The target is a carboxypeptidase regulatory-like domain-containing protein from Pirellulaceae, and the sequence used here may be just one of its domains. The site lies across its beta strands and neighbouring loops, and the binder is a helical minibinder of 71 residues.

Target sequence: MALPIIAATGCFGGGSGGPELAKVTGVVTVNGKPVESIQVLFEPQSEARASRGKTDSDGKFEVYYNLNQPGAVLGEHHVQFELKGEGSDQKLIPAKYAFGAKGIIAEVTQEGPNEFQFDLTGK

Starting binder: MSAAERIHELFDREKERFRRLSSEREERRAYEEIRREILSSDIPELMSEKEIDLVMENAMFDVEDYIRKHR

Predicted starting complex, target first:
């Protein structure tokens, strides 16, 4: 007997109630210099979906929960960074900040402003 | 080319398809088609399922970022 597919109705991942989100922006530098195209992962310390952003030429980012919803869930996040693609120098991102590492702790609040400066330094 | 780079390449090549889709259901179907393609290749011999899912999420974000910038 196959188990029924998920019985939960419409609420998964942003039904009518969806999680409460707050706008999150920031700037990333690596050893004092802005770096474009860093993917910034805001991993919540809850079961909620993570939010992601990508830095522009000035190192600025805004995070998105999905294609059409900017922001991140409220609460504590472990912020992690990755620079990908053929020809990219993965070593630009110090290992302690990379995806899967401890990262940087940031708190997203309803009141805001959730504007972060991430100055990545190290070997 | 690494397994992760191969996954990113698959999503990047499909970005115009994702851009033209009109519903979340179609988007999920396209995403699942790519996942099945990955799972039927040699990538699962090189990466765990958890790593595959993470890289797919990262790759899909790059597609979503592209879509937002080109609307």
């Amino acid at each position: 007997m196959a188990l029924p597919i998920i019985a939960a109705t419409g609420c998964f991942g942003g039904g009518s109630g969806g999680p409460e989100l707050a706008k999150v922006t920031g700037v990333v530098t690596v050893n004092g210099k802005p770096v474009e195209s860093i993917q910034v992962l805001f991993e919540p310390q809850s079961e909620a979906r993570a939010s992601r952003g990508k830095t522009d030429s000035d190192g600025k980012f805004e995070v998105y929960y999905n294609l059409n919803q900017p922001g991140a869930v409220l609460g504590e996040h472990h912020v992690q960074f990755e620079l990908k693609g053929e020809g990219s120098d993965q070593k630009l991102i110090p290992a302690k900040y990379a995806f899967g590492a401890k990262g940087i702790i940031a708190e997203v609040t309803q009141e805001g402003p959730n504007e972060f400066q991430f100055d990545l330094t190290g070997k | 080319m690494s397994a992760a780079e191969r996954i990113h390449e698959l999503f990047d090549r499909e970005k115009e398809r994702f851009r033209r889709l009109s519903s979340e259901r179609e988007e999920r179907r396209a995403y699942e088609e790519i996942r099945r393609e990955i799972l039927s290749s040699d990538i699962p011999e090189l990466m765990s399922e958890k790593e595959i899912d993470l890289v797919m999420e990262n790759a899909m974000f790059d597609v979503e970022d592209y879509i937002r910038k080109h609307r």

On the target, the strands contribute Gln39, Leu41, Arg52, Gly53, Lys54 and Tyr64 to the site, and the loops add Asn66, Leu67, Asn68, Lys84 and Phe99. The binder meets this surface mainly with its fourth helix. All structures here are predicted, and every verdict on binding comes from scoring their interfaces, not from measurement. Each mutant is compared with the parent sequence, meaning the best design up to that point.

## Mutant 1: arginine 68 to lysine

Changing binder arginine 68 to lysine gives a mutant that scores far below the parent sequence. Arg68, late in helix 4, lies against the target's Tyr64 and hydrogen-bonds to the backbone of its Leu67. With lysine, the model cannot place the binder reliably. The positive charge is retained, so the loss probably reflects arginine's longer reach or its flat guanidinium group, which can both rest against a ring and donate hydrogen bonds.

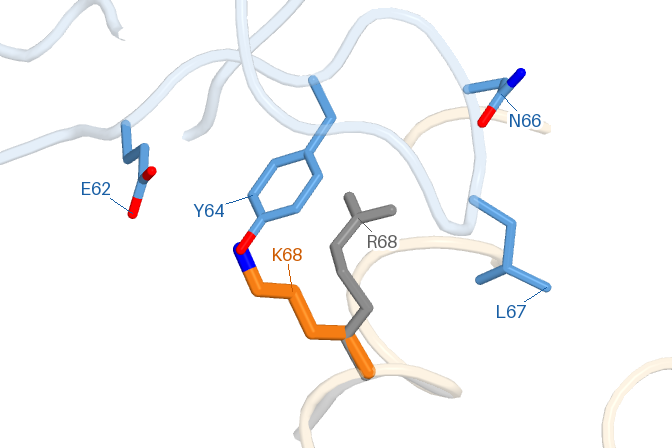
Arginine 68 to lysine, laid onto the parent's pose, with the old side chain in gray, the new one in orange and target Glu62, Tyr64, Asn66 and Leu67 in blue. Only one of the repeated predictions is pictured each time, with dashes for its possible hydrogen bonds; only those that persist from model to model count as bonds in the text.

## Mutant 2: glutamate 57 to phenylalanine

With glutamate 57 mutated to phenylalanine, the binder is much less likely to bind, by the model. Glu57 in helix 4 forms a salt bridge with the target's Arg52, and the mutant has no dependable pose. Phenylalanine cannot supply that charge pairing, and its bulk may also fit poorly here.

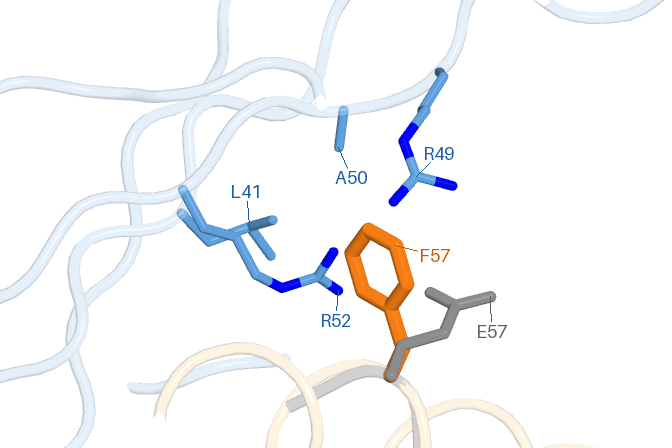
Glutamate 57 to phenylalanine, laid onto the parent's pose, with target Leu41, Arg49, Ala50 and Arg52.

## Mutant 3: glutamate 64 to serine

The mutation of binder glutamate 64 to serine scores below the parent sequence. Both side chains touch the target's Leu67 from helix 4, but the binder shifts and loses contacts elsewhere. Its His8 leaves target Lys84, and both the backbone hydrogen bond of Asn58 and the hydrogen bond of Asp62 to target Gln39 disappear. Glutamate may help hold the helix in position, although its own contact does not show how.

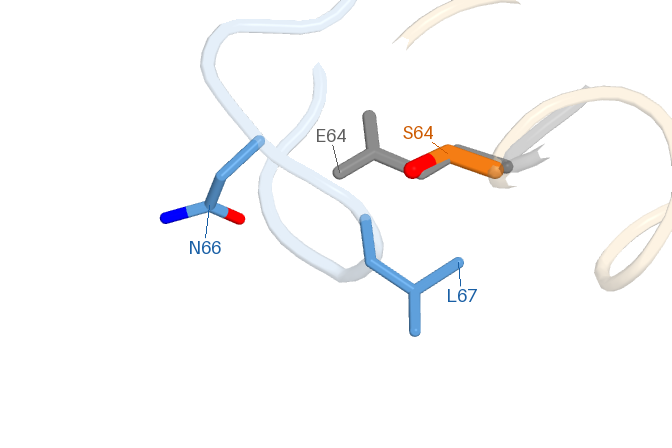
Glutamate 64 to serine, beside target Asn66 and Leu67.

## Mutant 4: arginine 68 to phenylalanine

Mutating arginine 68 to phenylalanine puts the design far below the parent sequence, and no trustworthy pose emerges. An aromatic ring could in principle lie against the target's Tyr64, but it cannot donate arginine's hydrogen bond to the backbone of target Leu67. A flat side chain alone is apparently not enough.

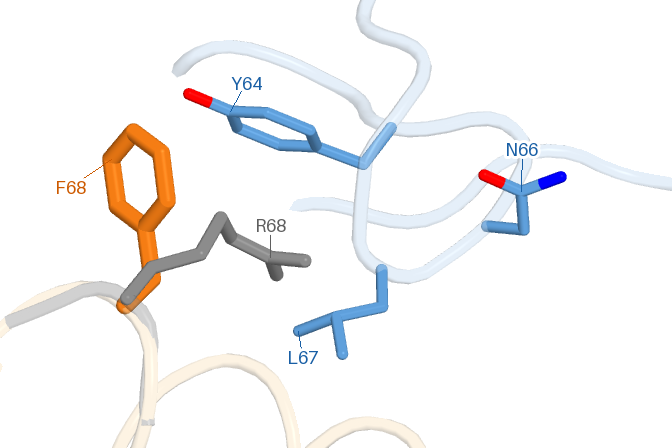
Arginine 68 to phenylalanine, laid onto the parent's pose, with target Tyr64, Asn66 and Leu67.

## Mutant 5: arginine 68 to histidine

The arginine 68 to histidine mutant is far less likely to bind, by the model, and its placement on the target is uncertain. Histidine is flat and can donate a hydrogen bond, but it is much shorter than arginine and mostly neutral. It probably cannot bridge the target's Tyr64 and Leu67 backbone as arginine does.

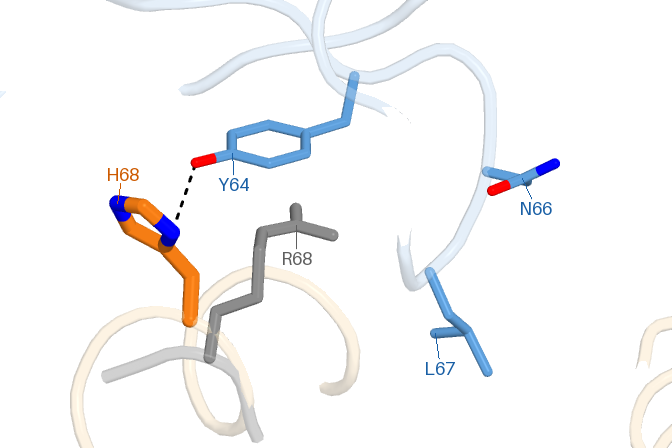
Arginine 68 to histidine, near target Tyr64, Asn66 and Leu67.

## Mutant 6: phenylalanine 61 to aspartate

Replacing phenylalanine 61 with aspartate yields a design that scores far below the parent sequence. Phe61, in the middle of helix 4, covers the target's Gln39, Arg52, Gly53 and Lys54. Glycine has no side chain, so it leaves room for a ring to lie close to the strand. Aspartate gives no reliable pose despite the positive residues nearby, which suggests that this spot needs broad nonpolar coverage more than a complementary charge.

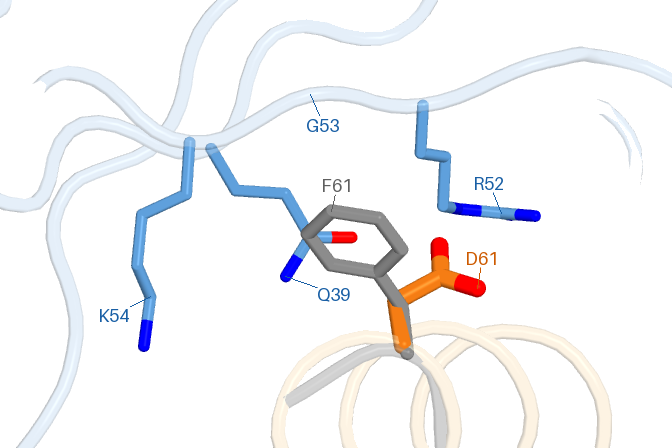
Phenylalanine 61 to aspartate, laid onto the parent's pose, with target Gln39, Arg52, Gly53 and Lys54.

## Mutant 7: asparagine 58 to serine

Changing asparagine 58 to serine makes the binder more likely to bind, by the model. Asn58 in helix 4 has a backbone hydrogen bond to the target's Gln39, hydrogen-bonds to Arg52 and touches Phe99. Serine keeps those polar links, gives up the Phe99 contact and adds a further hydrogen bond to Gln39. Its small, neutral hydroxyl seems to fit better among these polar side chains. This mutant becomes the parent sequence.

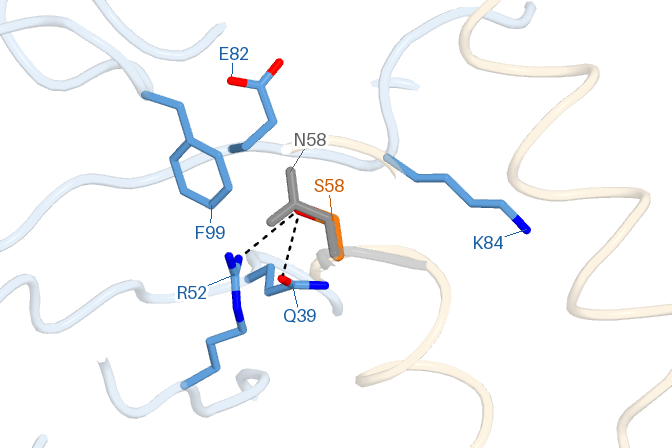
Asparagine 58 to serine, among target Gln39, Arg52, Glu82, Lys84 and Phe99.

## Mutant 8: arginine 68 to serine

On the new parent sequence, the mutation of arginine 68 to serine scores far lower, and the model finds no convincing pose. Serine can form hydrogen bonds, but it is presumably too short to reach the backbone of target Leu67 or to cover Tyr64. What suits position 58 does not transfer to this end of the helix.

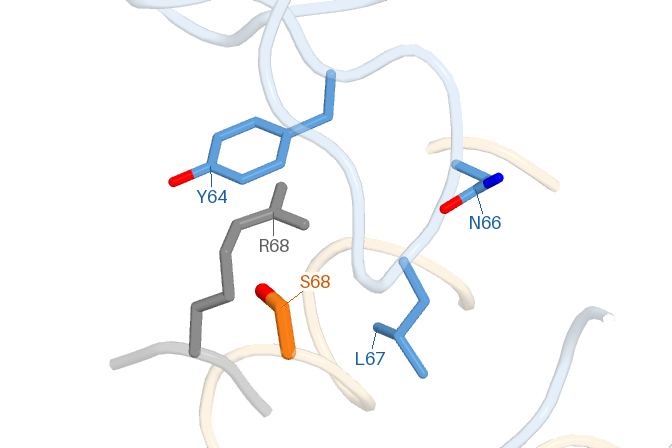
Arginine 68 to serine, near target Tyr64, Asn66 and Leu67.

## Mutant 9: glutamate 64 to methionine

With binder glutamate 64 changed to methionine, the design falls far below the parent sequence. Methionine still touches the target's Leu67, but the pose moves, and binder Ser58 picks up a hydrogen bond to target Glu82. A hydrophobic side chain looks like a natural partner for leucine, and the contacts do not explain the drop. Serine and methionine both remove a negative charge and both displace the binder, so the carboxylate may matter indirectly.

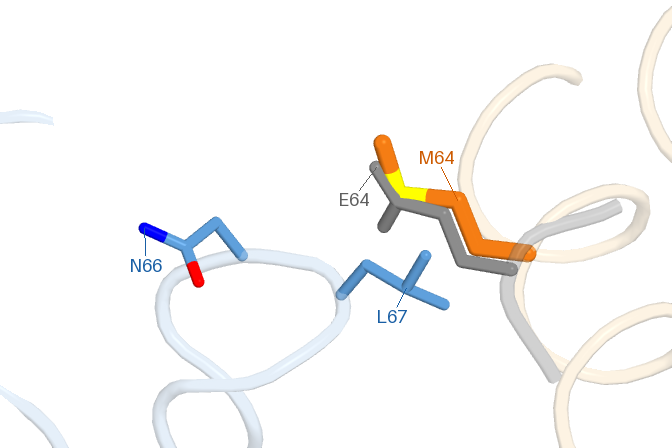
Glutamate 64 to methionine, beside target Asn66 and Leu67.

## Mutant 10: serine 2 to tryptophan

Mutating serine 2 to tryptophan leaves the binder much less likely to bind, by the model. The position is in the loop at the binder's N-terminus, and neither residue makes a consistent contact with the target. Even so, the pose changes, and binder Asp62 gains a salt bridge with target Lys84. These contacts offer no explanation for the lower score.

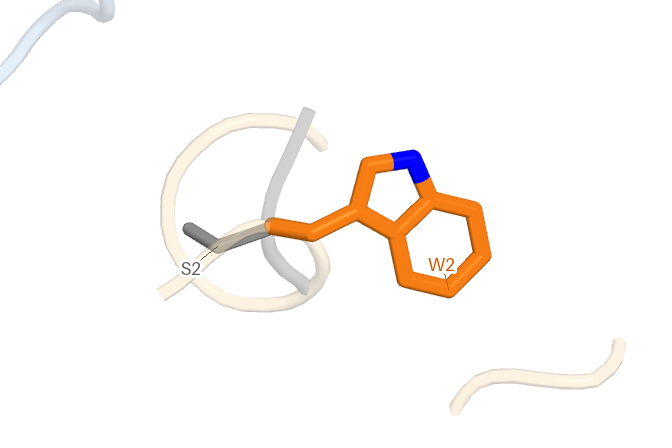
Serine 2 to tryptophan, with the old binder laid onto the new pose and no target residue close enough to be drawn.

## Mutant 11: arginine 68 to lysine

The mutation of arginine 68 to lysine, now made alongside Ser58, again scores far below the parent sequence. As before, no reliable pose replaces the one in which arginine meets target Tyr64 and the Leu67 backbone. The result on both backgrounds supports the idea that a positive charge alone cannot stand in for the guanidinium group.

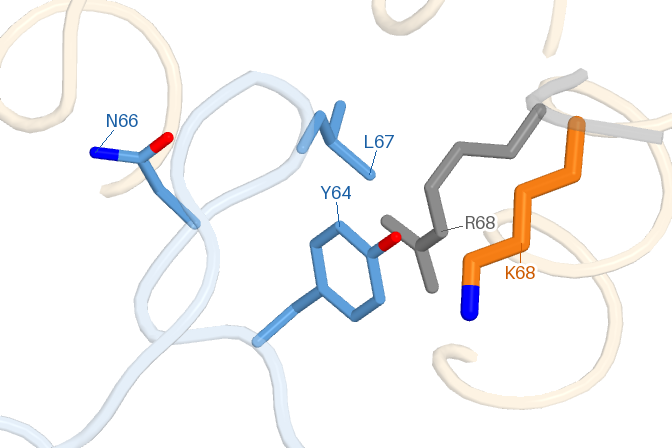
Arginine 68 to lysine, near target Tyr64, Asn66 and Leu67.

## Mutant 12: arginine 68 to isoleucine

By the model, changing arginine 68 to isoleucine makes binding far less likely, and the binder's position becomes uncertain. Isoleucine is short, branched and nonpolar, with no side-chain donor for the backbone of target Leu67. Taken together, the substitutions here suggest that the spot beside target Tyr64 needs length, a flat end group and hydrogen bonding in the same side chain.

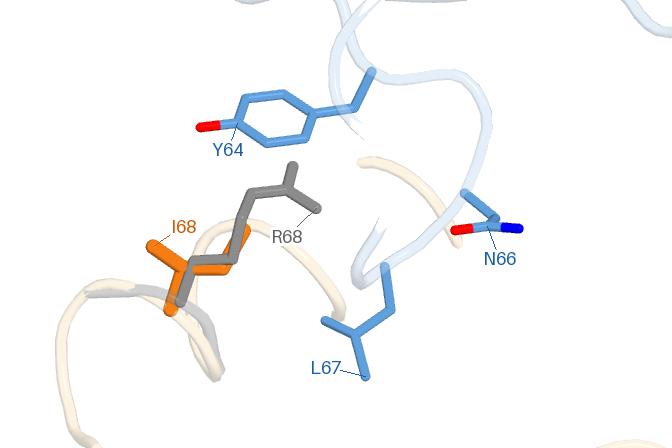
Arginine 68 to isoleucine, laid onto the parent's pose, with target Tyr64, Asn66 and Leu67.

## Mutant 13: leucine 54 to phenylalanine

The binder mutation of leucine 54 to phenylalanine scores above the parent sequence. Leu54, early in helix 4, touches the target's Phe99, whereas phenylalanine reaches both Phe99 and Leu41. The larger ring probably fills this hydrophobic patch more completely. Elsewhere, binder Asp62 gains a salt bridge with target Lys84, while Ser58 loses its added hydrogen bond to Gln39 but keeps the backbone one. This mutant, carrying Phe54 and Ser58, becomes the parent sequence.

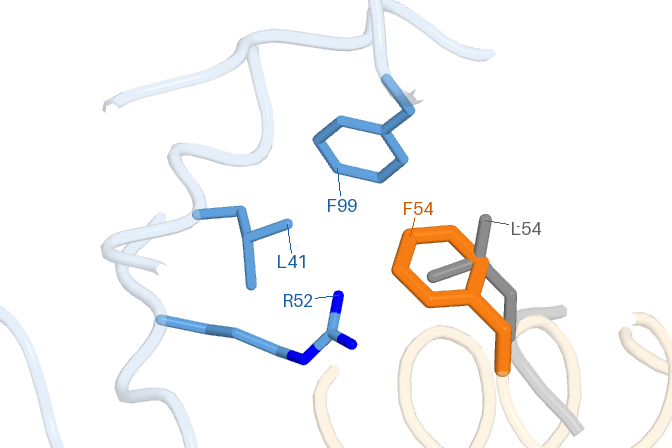
Leucine 54 to phenylalanine, with target Leu41, Arg52 and Phe99.

## Mutant 14: aspartate 65 to glutamate

Changing aspartate 65 to glutamate gives a mutant far less likely to bind, by the model. Asp65 in helix 4 rests against the target's Lys54. Glutamate only grazes Lys54 and Tyr64, and the binder moves. The charge is the same, so the extra methylene group may be too much for a close fit.

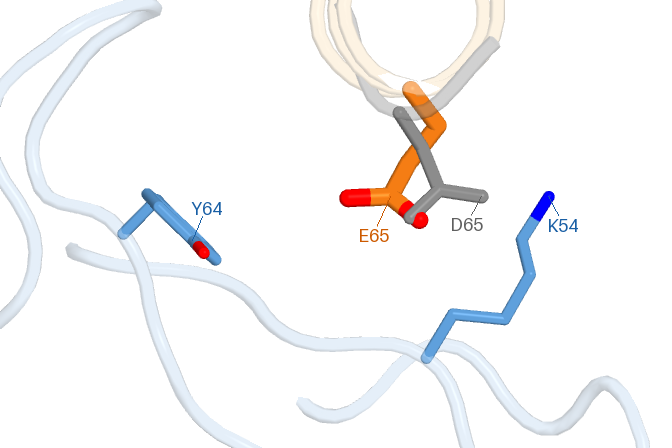
Aspartate 65 to glutamate, near target Lys54 and Tyr64.

## Mutant 15: aspartate 62 to serine

With aspartate 62 mutated to serine, the design scores far below the parent sequence. From helix 4, Asp62 hydrogen-bonds to the target's Gln39 and forms salt bridges with Lys54 and Lys84. Serine makes only faint contact with Gln39 and Lys84. The pose also shifts, bringing binder Lys69 close to the like charge of target Lys54. Losing the carboxylate between the target's lysines is the likely cause.

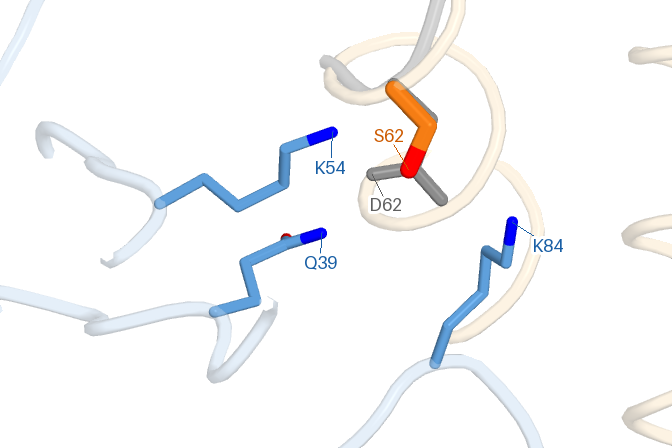
Aspartate 62 to serine, among target Gln39, Lys54 and Lys84.

## Mutant 16: serine 58 to aspartate

Mutating serine 58 to aspartate makes the binder much less likely to bind, by the model. The parent's hydrogen bonds to target Gln39 and Arg52 give way to an unreliable pose. Asparagine is about the same size and does allow a pose, so charge is a likelier problem than bulk. Although Arg52 could pair with an acid, aspartate would crowd the binder's own Glu57 and Asp62, and the target's Glu82 is also nearby.

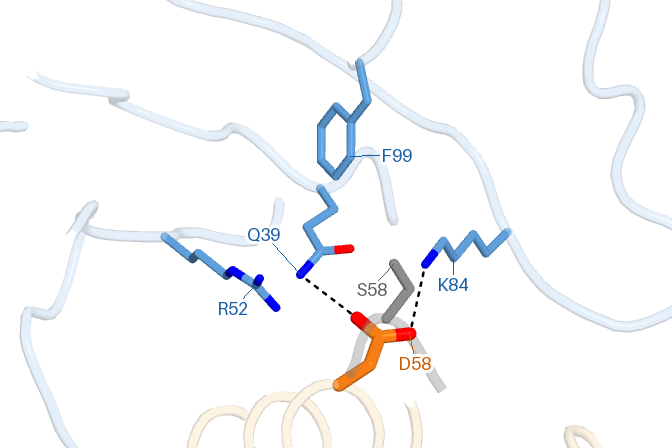
Serine 58 to aspartate, with target Gln39, Arg52, Lys84 and Phe99.

## What the predictions favor

The best design is mutant 13, which combines asparagine 58 to serine with leucine 54 to phenylalanine. It scores far above the starting binder, and its interface is predicted with confidence.

Final sequence: MSAAERIHELFDREKERFRRLSSEREERRAYEEIRREILSSDIPELMSEKEIDFVMESAMFDVEDYIRKHR

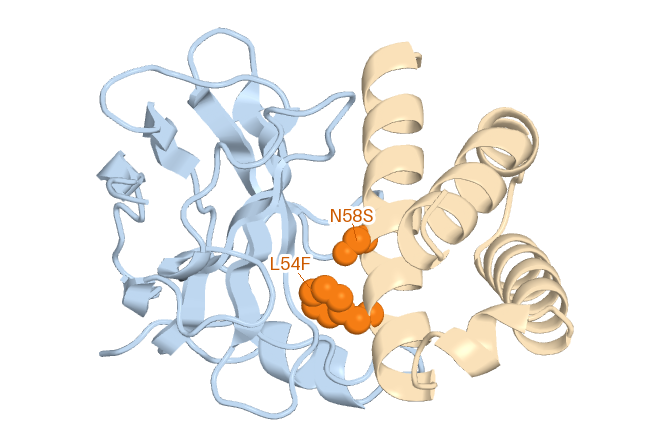
The whole final complex, with the target in pale blue, the binder in pale orange and the side chains that differ from the start as orange spheres.

Against this target, the predictions favor a helix that combines aromatic rings with well-placed charges. Binder Phe54 covers target Leu41 and Phe99, and Phe61 lies over Gly53 and its neighbours. Between them, Glu57 pairs with target Arg52, and position 58 does best with a small, neutral hydrogen-bonding residue. Asp62 links target Gln39, Lys54 and Lys84, while the short Asp65 fits against Lys54.

At the far end, the model prefers glutamate at binder position 64, beside target Leu67, and accepts only arginine among the residues tried at 68. Binder His8, Ile67 and Arg71 also contact target Lys84, Leu67 and Asn68 respectively, but their importance is untested.

The predictions argue against removing the acids at 57, 62 or 64, placing an acid at 58 or 61, or putting tryptophan at position 2. Even swaps that keep the charge, such as lysine at 68 or glutamate at 65, score far lower, so side-chain length and shape appear to matter alongside charge.